Researcher: The target is a phospholipase A2 domain-containing protein from the bacterium Cryobacterium, possibly one domain of a longer chain. Target sequence: MPSPGDGTAHNDALGSQFDEQLNLALQYMRTAADEFTYFDMAAAEEAGASAATREIGSLINQLAVSQRGAGEKQMTTMLSVPIWGNWCGPGHGGGNAVDVLDSICQTHDYCYAARGYFACSCDRQIVLDIRNNIYRMTSGERVMAAAVSTYFTYCLCNPFA

Researcher: The binder is a 79-residue, three-helix minibinder. Starting sequence: QELTEQEKRYFRRQLRLHGITENSSLQEVLEAARYLAEQLNGDAAKIEKFPRAFARFVGQQFPGFDEKRLYEDISRYLQ

A model of the two together, with the target as the first chain:
Amino acid sequence: MPSPGDGTAHNDALGSQFDEQLNLALQYMRTAADEFTYFDMAAAEEAGASAATREIGSLINQLAVSQRGAGEKQMTTMLSVPIWGNWCGPGHGGGNAVDVLDSICQTHDYCYAARGYFACSCDRQIVLDIRNNIYRMTSGERVMAAAVSTYFTYCLCNPFA
Amino acid sequence: QELTEQEKRYFRRQLRLHGITENSSLQEVLEAARYLAEQLNGDAAKIEKFPRAFARFVGQQFPGFDEKRLYEDISRYLQ
């Protein structure tokens, strides 16, 4: 097996693959007339998007629906089940973070609590945190991480927070 | 100050989500402002900037709302 020096080349490849996944998914991100952020699954299917991109899109839409519900009602007044681990998704799942991605989501939830919900600085930070830690994630984590990163890269945030 | 495109998009979404239109009452607008201000966790600097920007956006979108008057009303309501 490669030494730690060979791990650097592997990590660079993982980062490049992740960036490509984001760029592919971003092509199908849409803003509806009411400013709702979502992944256009029909357009992706018509264009022949890969199964991987469609899986990411499905996860984006689960997150988007959850975020829309939170935006229509204050998230602090409603406990909801995260879509990954204890912390990824709207609401506060509680408990210890279960993996690297979950710990990054936990930090993002605390960022919102400190700065204000949907704060743009928090959304920028989670995208950076994911990108900087992709090499520490499992392949399943990276699929969910791509969905989370794509959503927060594209979604509308609160610039006043 | 001019509203950024990000700020305009944010307010457009928030007005739609709260059902604020040109026919909305002052009270409905004030309640929307309070809800949005609560997202700022009581930060005085953010609370000062937010009412000015919100009043500007509403006044630009709906001529029946005067920006300066609305800003004063929001500031009073949020005290």
């Amino acid at each position: 097996m490669p030494s730690p020096g060979d791990g650097t080349a592997h990590n660079d490849a993982l980062g490049s693959q992740f960036d490509e996944q984001l760029n592919l998914a971003l092509q199908y991100m849409r803003t509806a007339a009411d400013e709702f952020t979502y992944f256009d699954m029909a357009a992706a299917e018509e264009a022949g998007a890969s199964a991987a991109t469609r899986e990411i899109g499905s996860l984006i839409n689960q997150l988007a629906v959850s975020q829309r519900g939170a935006g229509e009602k204050q998230m602090t007044t409603m406990l909801s089940v995260p879509i990954w681990g204890n912390w990824c998704g709207p609401g506060h799942g509680g408990g210890n973070a279960v993996d690297v991605l979950d710990s990054i989501c936990q930090t993002h939830d605390y960022c919102y609590a400190a700065r204000g919900y949907f704060a743009c600085s928090c959304d920028r930070q989670i995208v950076l945190d994911i990108r900087n830690n992709i090499y520490r994630m499992t392949s399943g984590e990276r699929v969910m991480a791509a969905a989370v990163s794509t959503y927060f890269t594209y979604c509308l945030c609160n610039p006043f927070a | 100050q001019e509203l950024t495109e990000q700020e305009k998009r944010y307010f457009r979404r928030q007005l739609r989500l709260h059902g604020i239109t040109e026919n909305s009452s002052l009270q409905e607008v004030l309640e929307a402002a309070r809800y949005l201000a609560e997202q700022l966790n009581g930060d005085a600097a953010k609370i000062e900037k937010f009412p000015r920007a919100f009043a500007r956006f509403v006044g630009q979108q709906f001529p029946g709302f005067d920006e300066k008057r609305l800003y004063e009303d929001i500031s009073r309501y949020l005290q």

Researcher: Where does it sit on the target?

Modeller: Mostly against target loops: D34, G116 to F118, and the run from C155 to A161, which includes L156, N158, P159 and F160. Strand residues T31 and E35 and helix residues A114, R115 and C120 complete the site. The binder reaches it with helix 1, the loop after helix 2, and helix 3. Both the structures and the outcomes we discuss are computed, not measured, so real binding could turn out differently.

Researcher: The first step is A53V, on helix 3. How does it affect the favourability of binding?

Modeller: It is predicted to go down, by a large margin, so the parent stays as it is. In the parent, A53 rests against the target's F160. With V53 the model finds no placement it trusts, so there are no new contacts to read. The extra bulk may be hard to fit beside that ring.

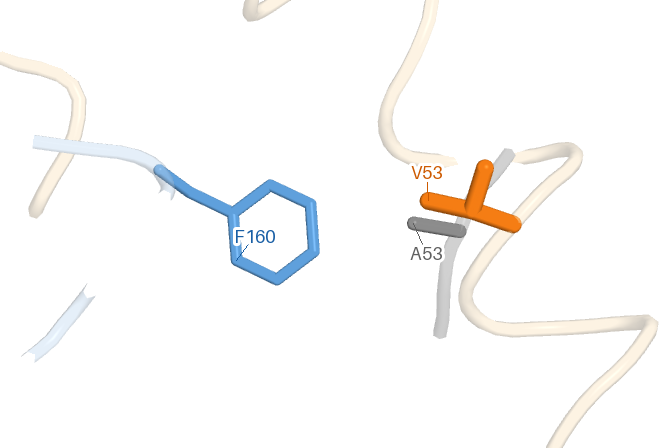
Close-up of A53V beside target residue F160, with the old side chain in gray, the new one in orange and the target in blue. In every panel, a dashed line is a polar contact in that particular model; some don't hold up in repeat predictions, and the text doesn't count them.

Researcher: Next, R9L/K49L. R9 is on helix 1 and K49 on helix 3. What verdict do you give?

Modeller: Unfavourable; predicted binding goes down. The parent is kept. R9 lies against the target's L156 and K49 against F160, and the double variant has no reliable pose. Both changes swap a positive charge for a greasy side chain, but the step can't say which one does the harm.

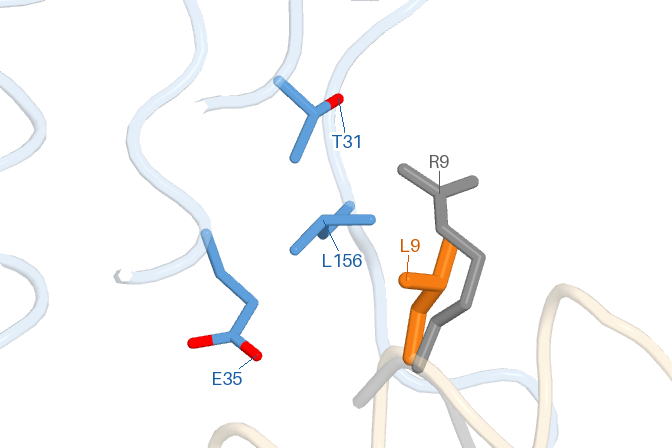
Close-up of R9L, from the R9L/K49L pair, with target residues T31, E35 and L156.

Researcher: Y10W, in the middle of helix 1. Is it worth synthesizing for tighter binding?

Modeller: Likely yes; the prediction is better, and Y10W becomes the new parent. Y10 touches the target's N158, P159 and F160 and hydrogen-bonds to N158. W10 keeps all of that and adds F118, L156 and C157. A plausible reason is that the larger aromatic ring covers more of this mostly nonpolar patch without giving up the polar contact.

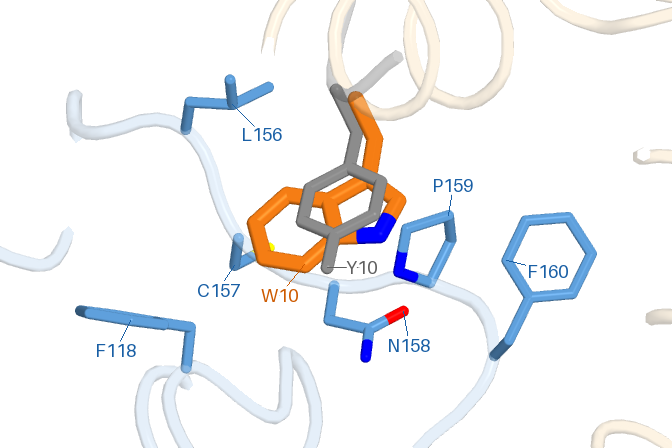
Close-up of Y10W with target residues F118, L156, C157, N158, P159 and F160.

Researcher: In this new parent, what does R9Q do to the favourability of binding?

Modeller: It is predicted to be unaffected, so the parent stays. R9 now forms a salt bridge with the target's E35 and also lies against L156. Q9 loses the salt bridge and only grazes both residues. Since the prediction holds level, that salt bridge seems to add little by itself, perhaps because glutamine is still polar and fairly long.

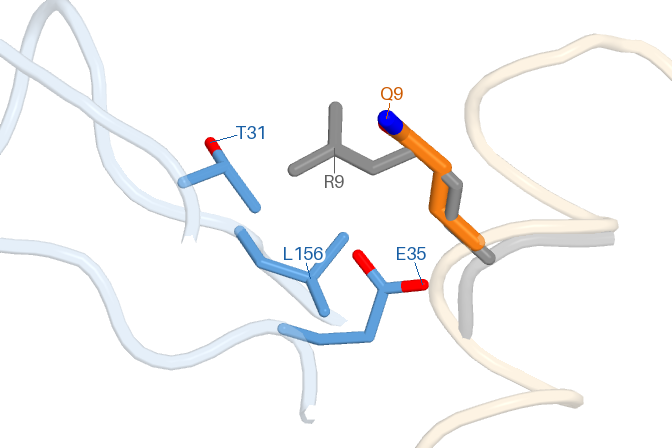
Close-up of R9Q with target residues T31, E35 and L156.

Researcher: K49F puts an aromatic ring on helix 3, near F160. Your verdict?

Modeller: Unfavourable; binding is predicted to go down, and K49 stays. K49 has only a light contact with F160, and F49 has no more than that. Elsewhere, binder R13 loses a hydrogen bond to the backbone of the target's D34. The contacts at position 49 itself don't explain the drop.

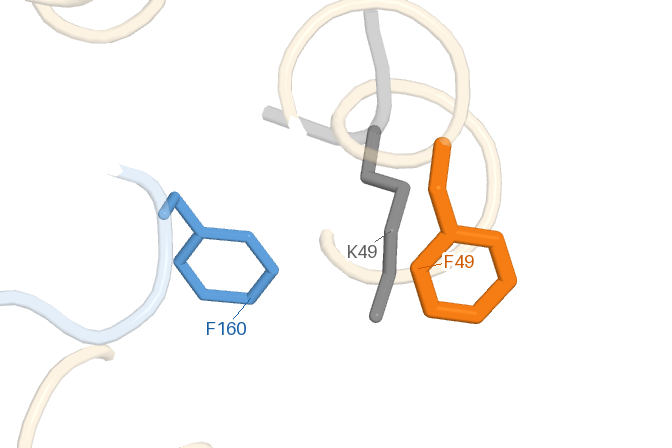
Close-up of K49F with target residue F160.

Researcher: E7A/L40F trims a helix 1 side chain and enlarges one in the loop after helix 2. Worth making?

Modeller: Probably not; it is predicted to bind far worse, and the parent is unchanged. E7 touches the target's P159 and F160, while A7 keeps only F160. F40 meets the same two residues as L40, F160 and A161, so its added size brings no new partner. Binder F50 also loses its contact with F160. The two changes can't be separated here.

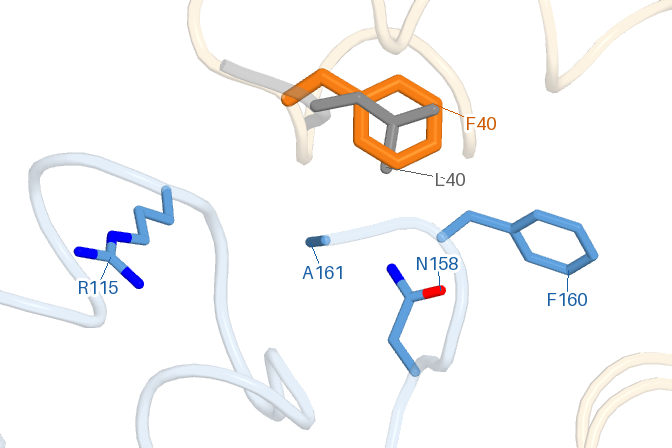
Close-up of L40F, from the E7A/L40F pair, with target residues R115, N158, F160 and A161.

Researcher: R16K, near the end of helix 1. How does favourability respond?

Modeller: The model predicts no real change, and the parent is kept. R16 sits against the target's D34, and K16 does the same. Both are positively charged, which probably suits the acidic neighbour equally well.

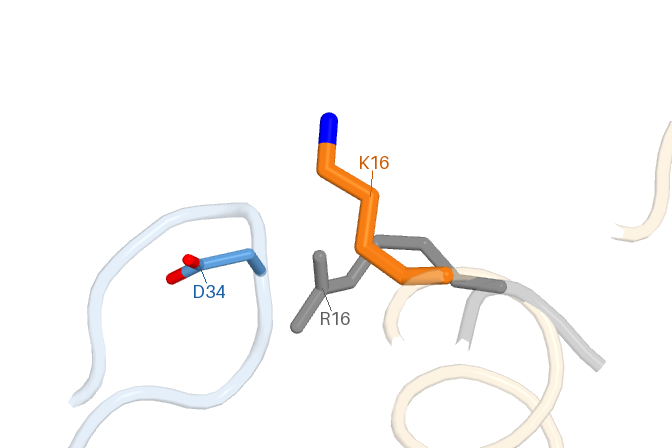
Close-up of R16K with target residue D34.

Researcher: Back to position 9 with R9H. What verdict?

Modeller: Unfavourable; predicted binding goes down, so R9 stays. H9 loses the salt bridge with the target's E35 and barely reaches E35 or L156. Q9 has equally faint contacts yet held level, so contacts alone don't separate the two. Histidine's shorter, more rigid side chain may be part of it.

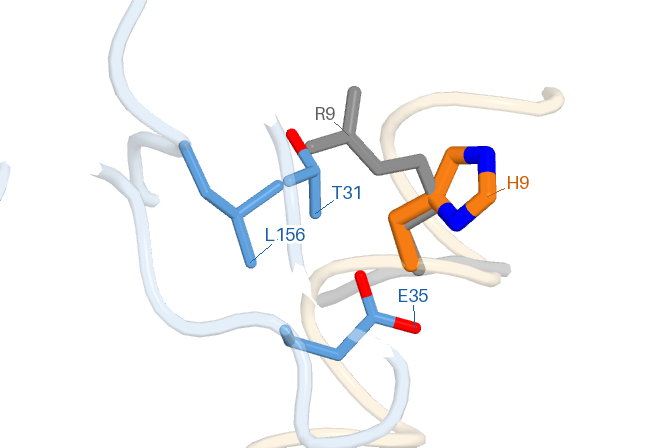
Close-up of R9H with target residues T31, E35 and L156.

Researcher: R9I/D43T pairs that position with one in the loop after helix 2. Is it worth synthesizing?

Modeller: Probably not; the prediction is far worse, and the parent stands. I9 still touches L156 but leaves E35. D43 only brushes the target's A161, and T43 has no lasting contact. Binder R16 picks up a salt bridge with E35, which evidently doesn't compensate. Isoleucine offers E35 nothing polar, though the share due to D43T is unknown.

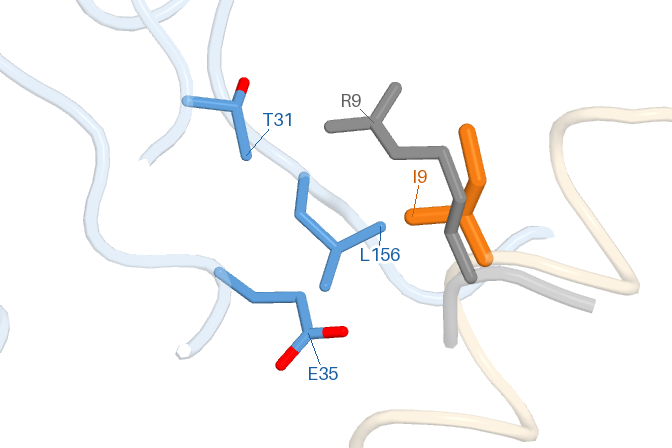
Close-up of R9I, from the R9I/D43T pair, with target residues T31, E35 and L156.

Researcher: W10L keeps position 10 greasy but removes the ring. What happens to favourability?

Modeller: It is predicted to fall, by a wide margin, and W10 remains. W10 spans the target's F118 and L156 through F160 and hydrogen-bonds to N158. With L10 the model has no dependable pose. Leucine is smaller and can't form that hydrogen bond through its side chain, which likely matters here.

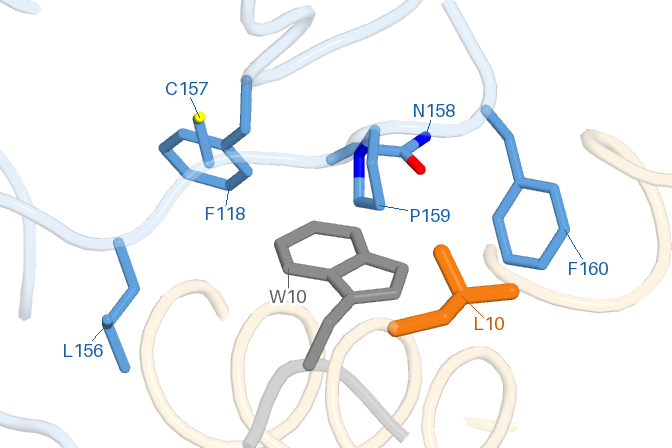
Close-up of W10L with target residues F118, L156, C157, N158, P159 and F160.

Researcher: H18M/I47M, one change on helix 1 and one on helix 3. Verdict?

Modeller: Neutral; predicted binding is flat, and the parent is retained. Position 18 has no steady target contact before or after. I47 just grazes F160, and M47 loses even that. With so little contact at either position, a small effect is unsurprising.

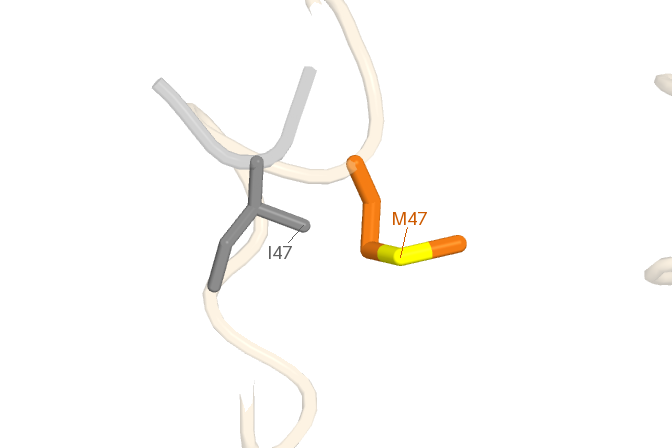
Close-up of I47M, from the H18M/I47M pair, with the old binder laid onto the new pose and no target residue close enough to be drawn.

Researcher: R9L again, this time alone. Worth making?

Modeller: Probably not; it is predicted to bind worse, so R9 stays. L9 gives up the salt bridge with the target's E35 and only skims L156. This shows that R9L is unfavourable without K49L, at least in this parent. The loss of any polar group near E35 is a reasonable suspect, since Q9 was tolerated.

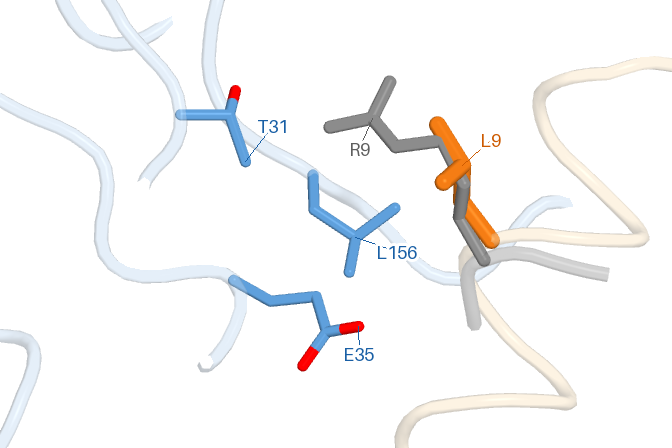
Close-up of R9L as a single change with target residues T31, E35 and L156.

Researcher: W10F keeps an aromatic ring at position 10. How is favourability affected?

Modeller: It is predicted to go down, again by a large margin, and W10 is kept. F10 still meets the target's N158, P159 and F160, but loses F118, L156 and C157 along with the hydrogen bond to N158. An aromatic ring alone seems not to be enough; size and a polar group appear to count too.

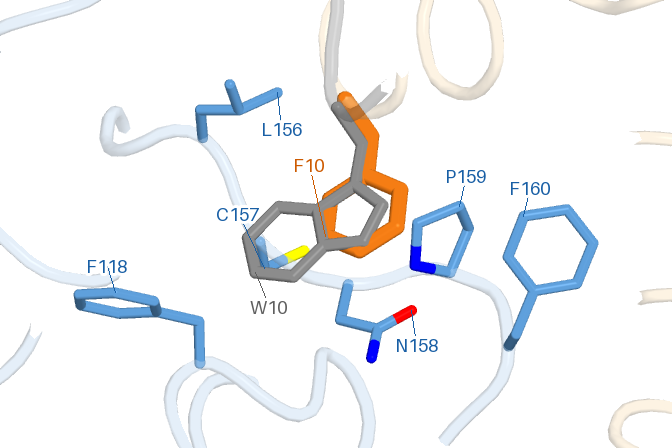
Close-up of W10F with target residues F118, L156, C157, N158, P159 and F160.

Researcher: L40S swaps the greasy loop residue for a small polar one. Your verdict?

Modeller: Favourable; predicted binding goes up, and L40S joins Y10W in the new parent. L40 touches the target's F160 and A161. S40 keeps F160 and gains a hydrogen bond to N158, while binder K46 gains one to the backbone of A161. A small polar side chain probably suits this spot beside N158.

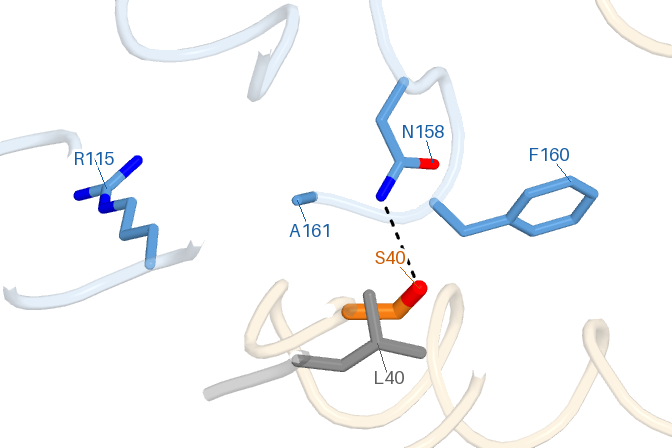
Close-up of L40S with target residues R115, N158, F160 and A161.

Researcher: E7Q/K49R: one change removes a charge, the other keeps it. Worth synthesizing?

Modeller: Probably not; the prediction is worse, and the parent holds. Q7 touches P159 and F160 just as E7 does. K49's faint contact with F160 disappears with R49, and K46 loses its hydrogen bond to the backbone of A161. The blame can't be divided between the two changes.

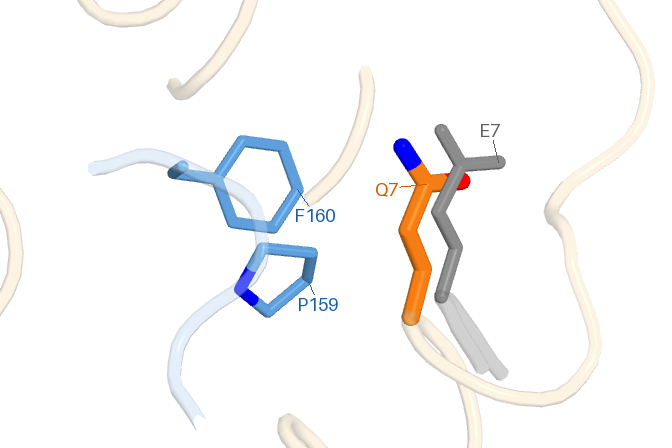
Close-up of E7Q, from the E7Q/K49R pair, with target residues P159 and F160.

Researcher: Q6R/H18F, both on helix 1. What does the pair do to favourability?

Modeller: It is predicted to go up, so both changes enter the new parent. Q6 touches only the target's P159, whereas R6 also reaches C120 and C157, probably thanks to its longer side chain. F18, like H18, has no steady target contact. The contacts point to R6, but neither change was tested alone.

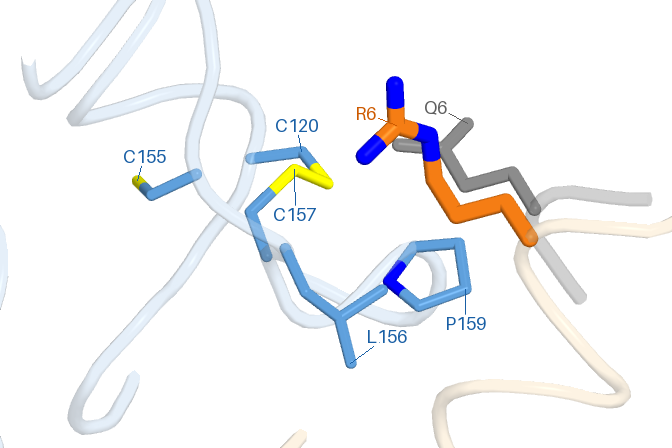
Close-up of Q6R, from the Q6R/H18F pair, with target residues C120, C155, L156, C157 and P159.

Researcher: R6L/W10I makes two helix 1 positions greasy. Verdict?

Modeller: Unfavourable; predicted binding drops sharply, and the parent stays. R6 touches C120, C157 and P159, and W10 covers F118 and L156 through P159 with its hydrogen bond to N158. The variant has no trustworthy pose. Losing the tryptophan fits the earlier failures at position 10, but R6L's part is unresolved.

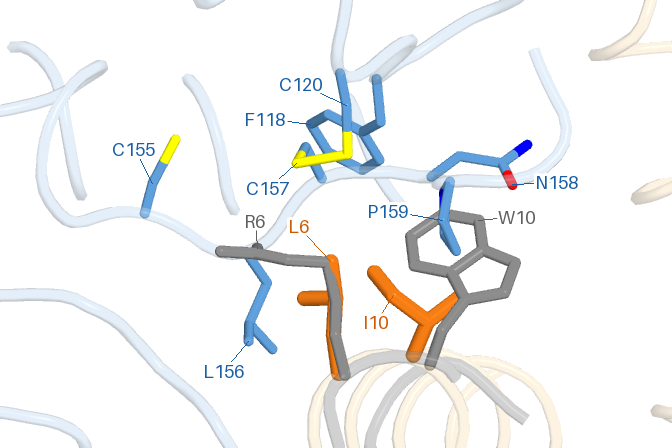
Close-up of R6L/W10I with target residues F118, C120, C155, L156, C157, N158 and P159.

Researcher: And K49L on its own: worth making?

Modeller: Probably not; it is predicted to bind worse, and K49 stays. K49 rests against F160, and L49 only grazes it. Two hydrogen bonds also go: one from the binder's Q39 backbone to N158, and one from K46 to the backbone of A161. Leucine also lacks lysine's charge, but the contacts don't show whether that matters.

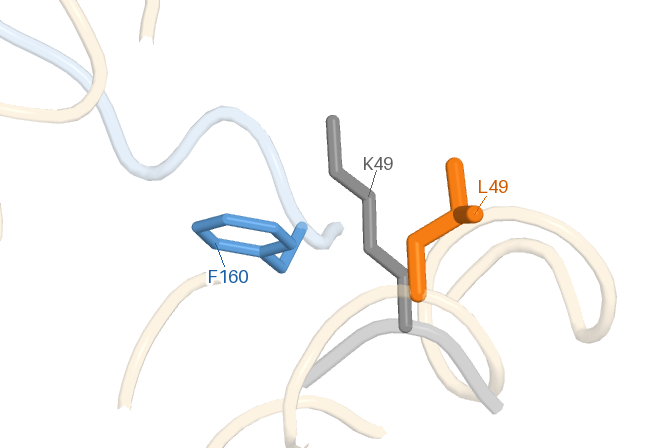
Close-up of K49L with target residue F160.

Researcher: Which design stands as the overall best?

Modeller: The parent carrying Q6R/Y10W/H18F/L40S, predicted to be far better than the start. Final sequence: QELTEREKRWFRRQLRLFGITENSSLQEVLEAARYLAEQSNGDAAKIEKFPRAFARFVGQQFPGFDEKRLYEDISRYLQ

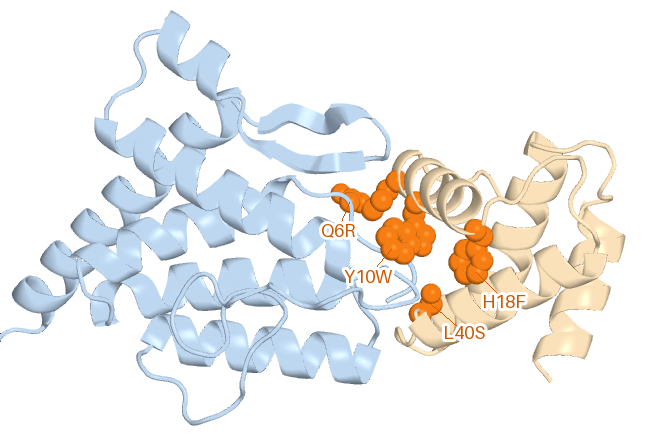
The whole final complex, with the target in pale blue, the binder in pale orange and the side chains that differ from the start as orange spheres.

Researcher: So what does this target want from a binder?

Modeller: The predictions favor a large aromatic side chain that can also hydrogen-bond at position 10, set against the target's F118 and L156 to P159. Tryptophan beats tyrosine and phenylalanine there, and leucine fails; isoleucine also fails, though alongside R6L.

At position 9, near E35 and L156, they favor a long polar side chain. Arginine and glutamine come out level, while histidine and leucine lose, as does isoleucine paired with D43T. At position 16, either positive charge suits D34.

Around F160, keep A53 small, since valine fails. Keep K49 too: phenylalanine and leucine are each worse alone, and arginine is worse alongside E7Q. At position 40, small and polar serine, within reach of N158, beats leucine; phenylalanine does badly, but only together with E7A.

Arginine at position 6 looks helpful for reaching C120 and C157, with the caveat that it arrived with H18F. Above all, avoid assuming that more grease helps on this nonpolar-looking surface: in these predictions, greasy replacements at positions 9, 10 and 49 never improve binding.